# Mutating a helical minibinder against a DUF4468 protein

The target is a DUF4468 domain-containing protein from Flavobacteriaceae, possibly one domain of it. The site combines its hydrophobic N-terminal helix with nearby strands, loops and charged residues.

Target sequence: MKIFKFMKNLILTLLFILSASLTFGQKLVTNEVDEFTGNTIMETSWEVLNRKSKLSSYVRFRKIDNRIYLNFRMTSGYGSRTFSVDEGEVLYFKFSDDEILKLSNTDYQLTTIGGGTIGLLGSHGVGLELTCRISQEILAKLSQKTLDKVRVYTSIGYVEAEVKRKRAETFKELARLIN

Starting binder, 94 residues: MSKKEKKEKRKAELIEMIGEGDLDIKELDDAMDDGARNFNRGIDQVDANAEYYGPENAMKMKLGLHKVHMAAIKAFEQFKKEVKKAKKELKALQ

Here is the predicted structure of the unmutated complex.
Amino acid sequence: MKIFKFMKNLILTLLFILSASLTFGQKLVTNEVDEFTGNTIMETSWEVLNRKSKLSSYVRFRKIDNRIYLNFRMTSGYGSRTFSVDEGEVLYFKFSDDEILKLSNTDYQLTTIGGGTIGLLGSHGVGLELTCRISQEILAKLSQKTLDKVRVYTSIGYVEAEVKRKRAETFKELARLIN
Amino acid sequence: MSKKEKKEKRKAELIEMIGEGDLDIKELDDAMDDGARNFNRGIDQVDANAEYYGPENAMKMKLGLHKVHMAAIKAFEQFKKEVKKAKKELKALQ
């Protein structure tokens, strides 16, 4: 009776602490002026976009003065297989309203061991990082619309994964931080 | 108070405790599922941003999340055991 209420409240409190841990991301981690160039440099935290065997990915935004970049790190379920991603429109975002946004990768990328992951463990899987320059109009769109699916065209075919609703909302909030 | 009256009072208490406990287990089961998802998301966020925290701080953050999550799991298992004990006690009084 009284013990049951106490135990229930303890459990709920511990679970609330776990939900509060979600604030570890979704923030500016860099916001400074380069003392040598005078450029303003802003960077967001990395956010998980997909956690699927076919595509596991992370995104962040970087802004240097008025130039806006989306950084995209990925691994694929092809394990030890190397692959490449060409320069050009190879990263596709599909929104919940079915609109397709095509993002342009600035440089040819080849997978490296651990290249698509960031973490303490140093991934043994192969991956890569794309850099896409985006316009203010594209940033505004990303800050307002809900992402549904991501597709990446690679040398061994395309990979794609859905973006879960909670992660899509987090990504939208990330775009708002850099604006 | 007589032994019979104390026994009947205890039966009534157990019936109420078990009814509330069973409802709480259903509610807490859903909350534990959400907790596991939030735990996994928290771990993922620390890993994704480990370069900003540094390896020692990132490890401490993940250990803290593990400890809180395990504490919640253990507390829920104990809660279920206490409800089961109440059911056994009631059965023994009937």

All structures and binding effects here are computed predictions, not experimental findings. Each mutant is compared with the parent sequence, meaning the best design so far, and only improvements are carried forward.

## G35Y and Q45N

In the G35Y/Q45N mutant, the binder's predicted hold on the target is essentially unchanged. Both sit in binder helix 1. Y35 adds packing against target L15 and S19, while the shorter N45 loses the hydrogen bond to target E47. The effects may cancel.

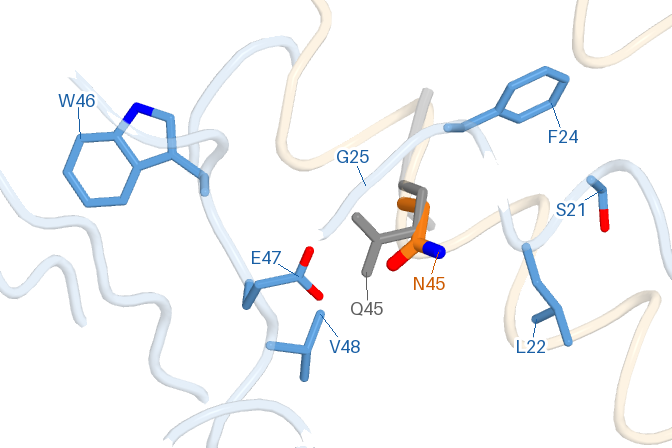
Q45N near target L22, F24 and E47, with the old side chain gray, the new one orange and target residues blue. In every panel, a dashed line is a polar contact in that particular model; the text goes by what most predictions agree on, which may be fewer bonds.

## F76L

If F76L were made, binding would probably be little affected. Leucine at this helix 2 position covers target I11 as phenylalanine does, so the ring seems dispensable.

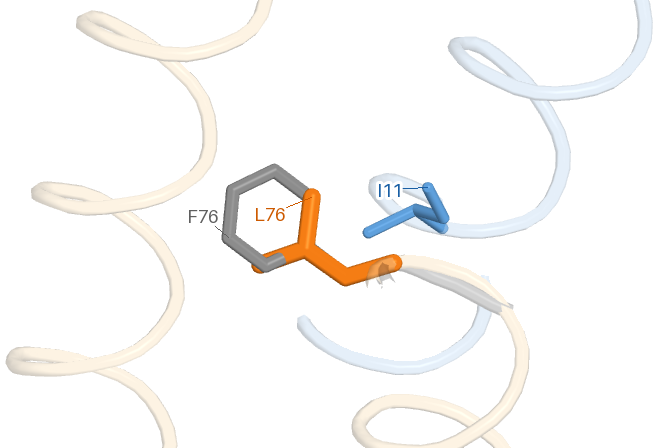
F76L beside target I11.

## R41L and Y52F

With R41L and Y52F, predicted affinity falls. L41 stays against target L22 and removes a positive charge near target K166 and R167, but no longer packs on K166. F52 still meets target V29 but lacks the hydroxyl that bonds to target R60. Either loss could be responsible.

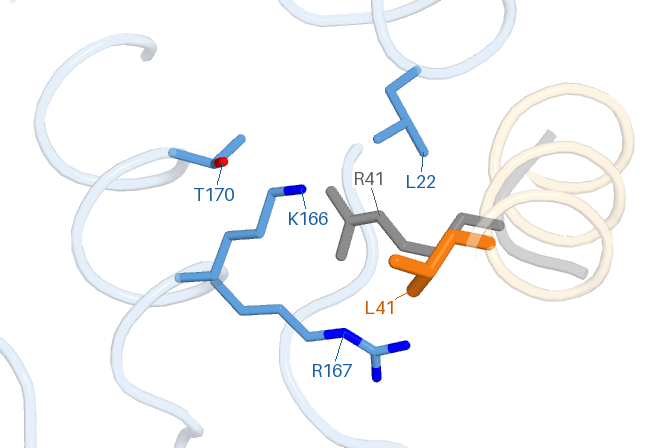
R41L with target L22, K166 and R167.

## D47M and K62F

According to the structural model, D47M with K62F leaves binding about the same. M47 settles against the target loop at G119 and L120, while F62 finds no lasting partner. Binder A50 loses contact with that loop, so packing seems merely redistributed.

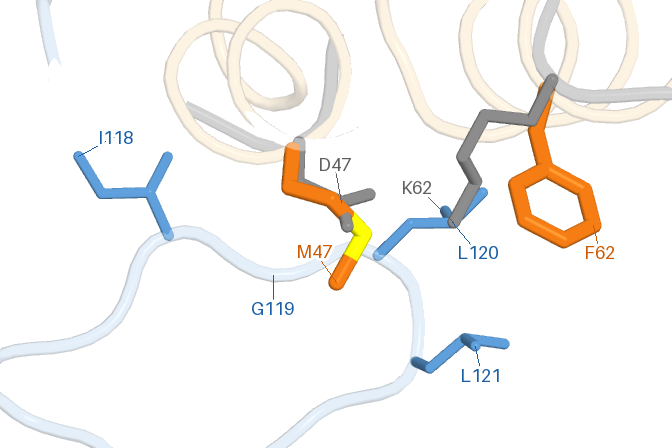
D47M and K62F near target I118, G119 and L120.

## Y52W and F79L

Bottom line on Y52W with F79L: poorer predicted binding. W52 adds contact with target S45 but, like F52, forfeits the hydrogen bond to target R60, a plausible shared cost. L79 still meets target F4 and M7, though its smaller size may also matter.

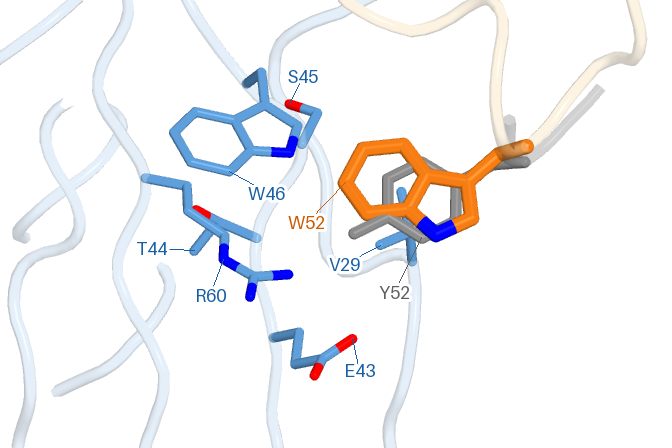
Y52W with target V29, S45 and R60.

## F39Y and R41E

Once F39Y and R41E are introduced, the modelled interaction persists largely unaltered. Y39 keeps the contact with target L18. E41 turns repulsion into salt bridges with target K166 and R167, but binder D44 loses its own bridge to R167, and binder V46 and Y53 release target F24. That may offset the gain.

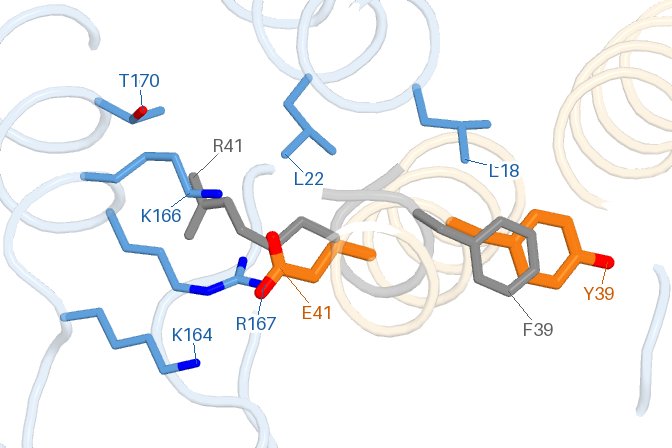
R41E and F39Y with target L18, K166 and R167.

## N38V and M70I

In the N38V/M70I mutant, the predicted hold is stronger, and it becomes the parent sequence. Nonpolar V38 keeps target L18 and S19 and adds F24. In helix 2, I70 rests on target G77, where methionine had no consistent partner.

The binder also repositions: its R41 leaves target K166, and its D29 forms salt bridges with target R51 and K166. This better charge matching may help, though neither mutation can be credited alone.

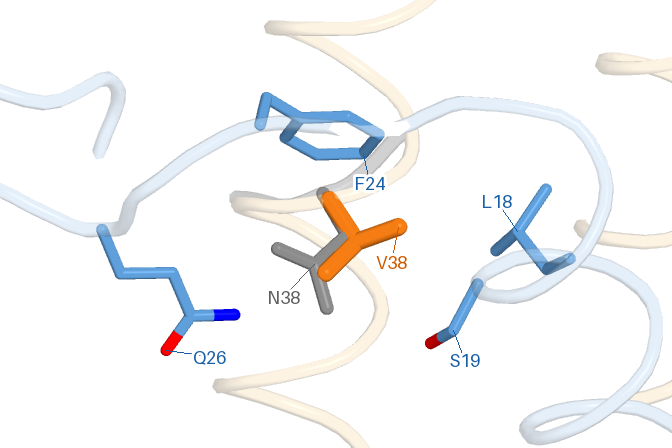
N38V with target L18, S19 and F24, the old binder overlaid on the new pose.

## E27L, Q45E and Q78K

If E27L, Q45E and Q78K were made, binding would probably improve, so all three enter the parent sequence. The contacts don't explain why. L27 gives up a salt bridge to target K8, E45 only grazes target T23, and K78 lies against target M7 as glutamine did.

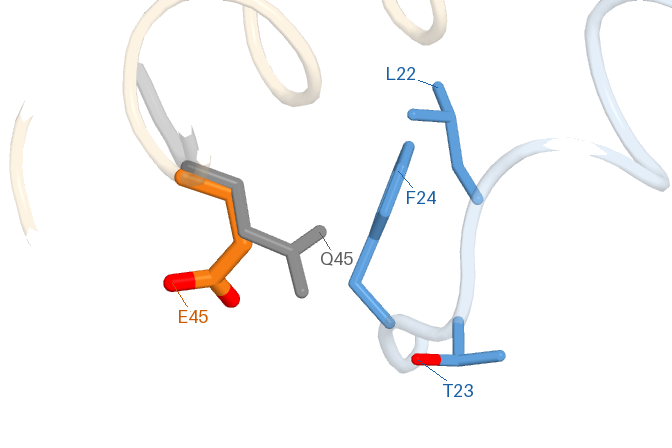
Q45E near target L22, T23 and F24.

## D33N and K78H

With D33N and K78H, predicted affinity falls sharply. In the parent sequence, binder D33 forms salt bridges with target R51, K166 and R167. Neutral N33 loses them, the binder shifts, and its D29 loses the same partners. H78 keeps its contact with target M7, making the missing charge the likelier cause.

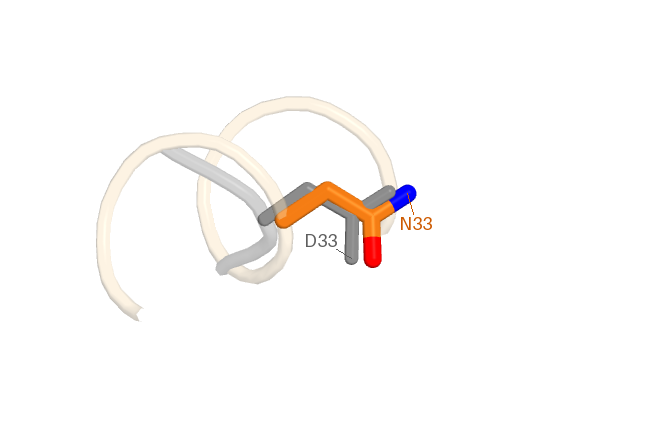
D33N, with the old binder overlaid on the new pose and no target residue close enough to draw.

## M32F

According to the structural model, M32F greatly decreases binding. Binder M32 lies against target L15 and R51. Phenylalanine keeps both and reaches target I11, but other contacts go, including binder L28 with target K8 and binder H66 with the target S76 backbone. The rigid ring probably fits this junction less well than flexible methionine.

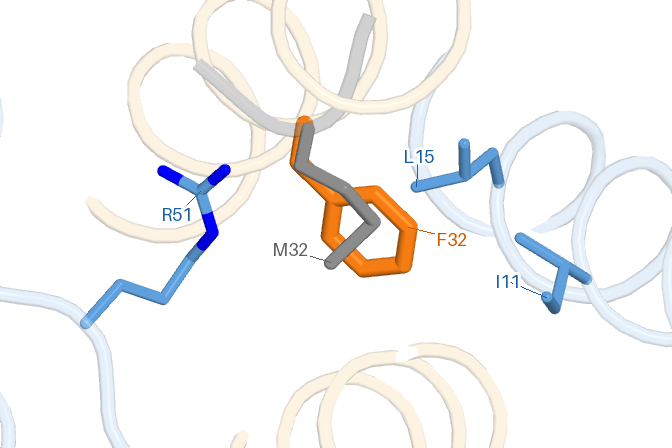
M32F among target I11, L15 and R51.

## A31E, F39L and H66E

Bottom line on A31E, F39L and H66E: poorer predicted binding. E31 puts a charge near hydrophobic target L12 and L15, and L39 trades target T75 for L18. E66 keeps target V126 and adds L121, but loses histidine's packing on target Y78 and its hydrogen bond to the S76 backbone. Any of these could contribute.

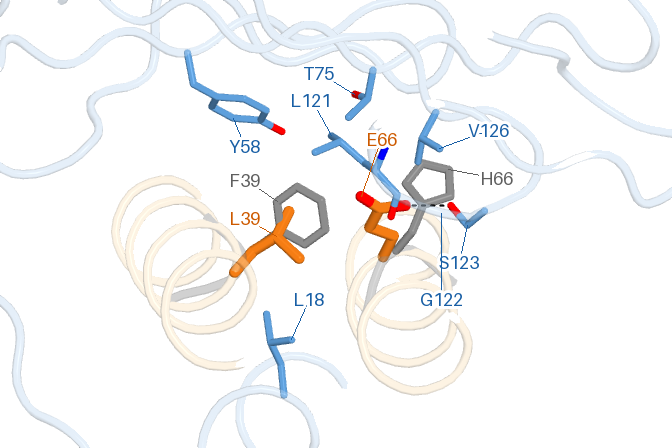
H66E and F39L with target L18, T75, L121 and V126.

## R37Y and F79Y

Once R37Y and F79Y are introduced, the modelled interaction weakens. Y37 loses arginine's salt bridge to target E47, and binder D29 and D30 lose theirs to target K166. Y79 retains target F4, M7 and I11, although its hydroxyl may suit that greasy patch poorly.

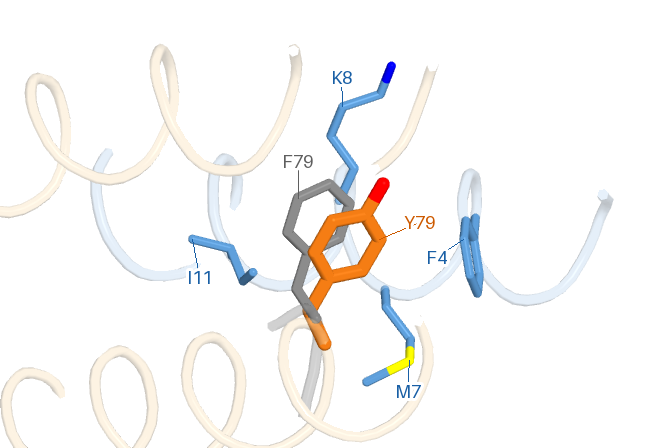
F79Y with target F4, M7 and I11.

## A36D

In the A36D mutant, the predicted hold is stronger, making this the new parent sequence. Aspartate keeps alanine's packing against target Y58 and adds a salt bridge to target R51. It extends the acidic stripe that D29 and D33 form along binder helix 1, and as a lone mutation it offers good evidence that negative charge suits this spot.

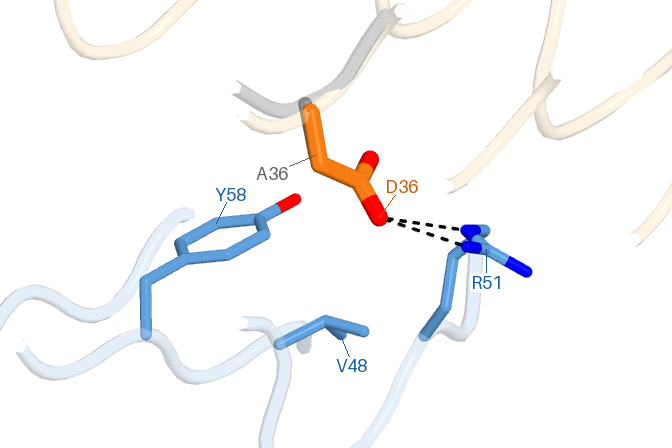
A36D with target V48, R51 and Y58.

## K74L

If K74L were made, binding would probably be about the same. Leucine keeps lysine's contact with target S53 and loses the one with target Y78. Neither that contact nor the charge appears essential.

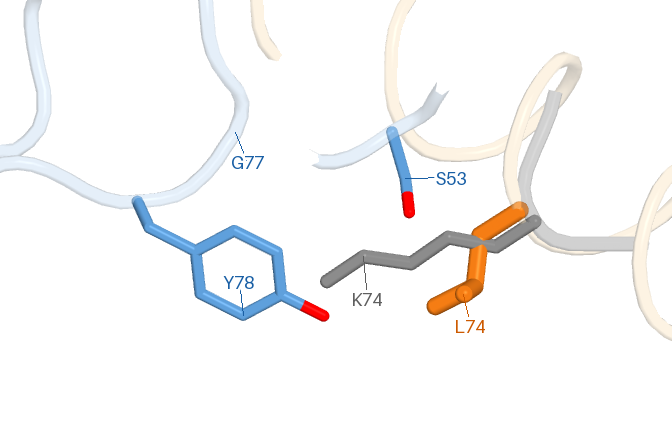
K74L near target S53, G77 and Y78.

## R37L and I43A

With R37L and I43A, predicted affinity drops steeply. L37 cannot form the salt bridge to target E47, and A43 is too short to retain isoleucine's packing on target R73. Both mutants lacking R37 fare worse, which suggests the bridge matters, but each carries a second mutation.

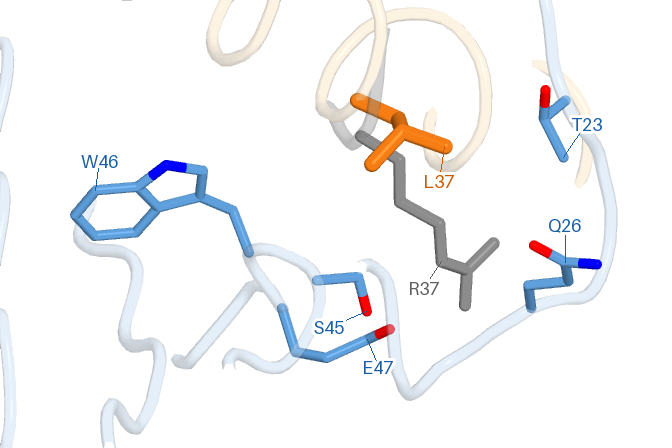
R37L near target S45, W46 and E47.

## E77L and E82Y

According to the structural model, E77L with E82Y greatly decreases binding. Binder E77 hydrogen-bonds to the side chain and backbone of target S53, whereas leucine can only rest against K52 and S53. Y82 adds target I3 to its F4 and M7 contacts. The lost hydrogen bonds, including binder H66's to target S76, look the likelier problem.

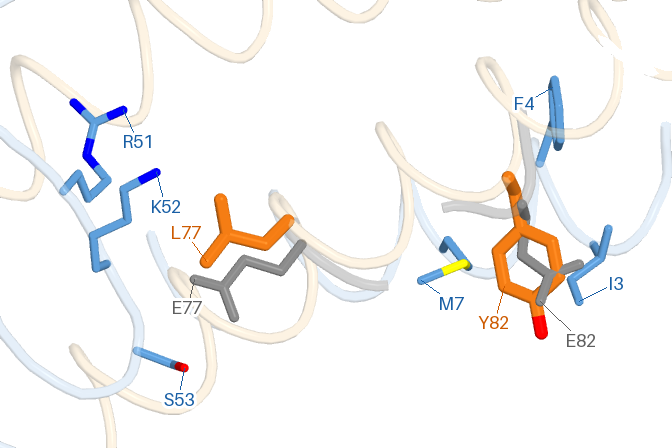
E82Y and E77L with target I3, F4, M7, K52 and S53.

## A31M, N40F and I70R

Bottom line on A31M, N40F and I70R: poorer predicted binding. M31 gains target L12, and R70 hydrogen-bonds to target K52, S53, S56 and T75. F40, however, replaces asparagine's hydrogen bonds to target R73 with packing, while binder I43 loses R73 and binder D44 loses its bond to target W46. The two bulky newcomers may crowd a closely fitted polar surface.

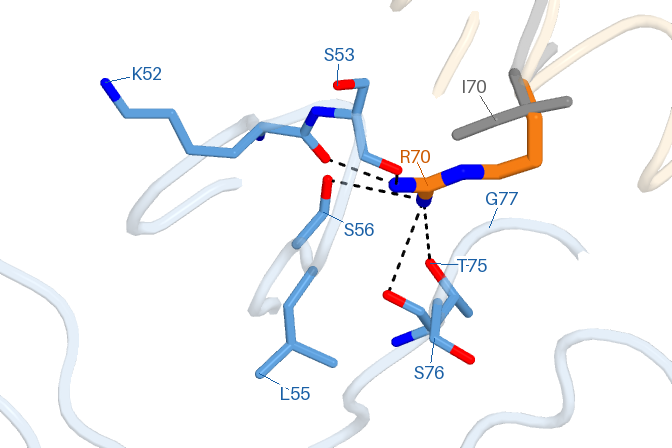
I70R with target K52, S53, S56 and T75.

## M17W and V68I

Once M17W and V68I are introduced, the modelled interaction stays much as it was. W17 keeps target M1 but loses F4, and I68 keeps target L14 and L18 but loses I17. Extra bulk along the target's helix brings no apparent benefit.

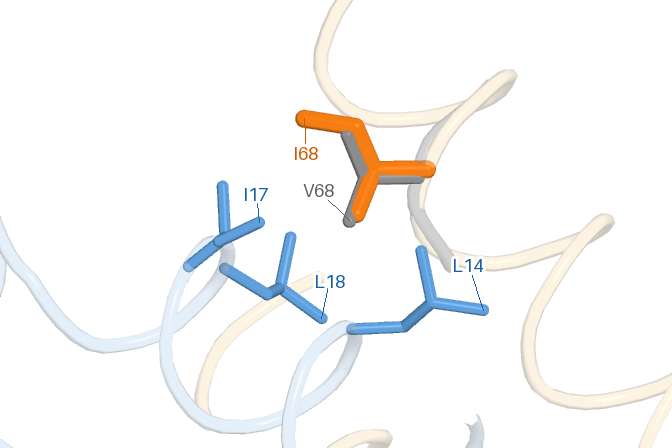
V68I with target L14, I17 and L18.

## The final design

The best design carries E27L, A36D, N38V, Q45E, M70I and Q78K. It is predicted to bind far better than the starting binder, and its modelled interface is a confident one.

Final sequence: MSKKEKKEKRKAELIEMIGEGDLDIKLLDDAMDDGDRVFNRGIDEVDANAEYYGPENAMKMKLGLHKVHIAAIKAFEKFKKEVKKAKKELKALQ

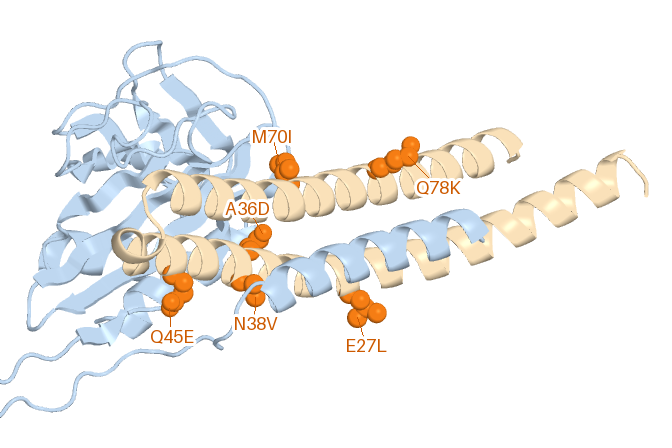
The final complex, with the target pale blue, the binder pale orange and the side chains that differ from the start as orange spheres.

## What this target wants from a binder

The predictions favor a hydrophobic face for the target's N-terminal helix. Binder M17, L28, M32, V38, V68, F76 and F79 cover it from target M1 to L22. Leucine appears acceptable at 76 and isoleucine at 68, but position 32 prefers methionine to phenylalanine.

They also favor acidic side chains at binder positions 29, 30, 33 and 36, facing the basic patch of target R51, K166 and R167. Aspartate at 36 has the most direct support.

Around the target's strands and loops, the favored design keeps specific polar pairs: binder R37 with target E47, N40 with R73, D44 with R60 and R73, H66 with the S76 backbone, and E77 with S53. Isoleucines at binder 43 and 70 supply packing alongside them. Much of this evidence comes from combined mutations, so individual contributions remain uncertain.

The predictions argue against neutralizing the acidic stripe, swapping those polar partners for hydrophobic residues, or adding bulk simply to touch more of the target.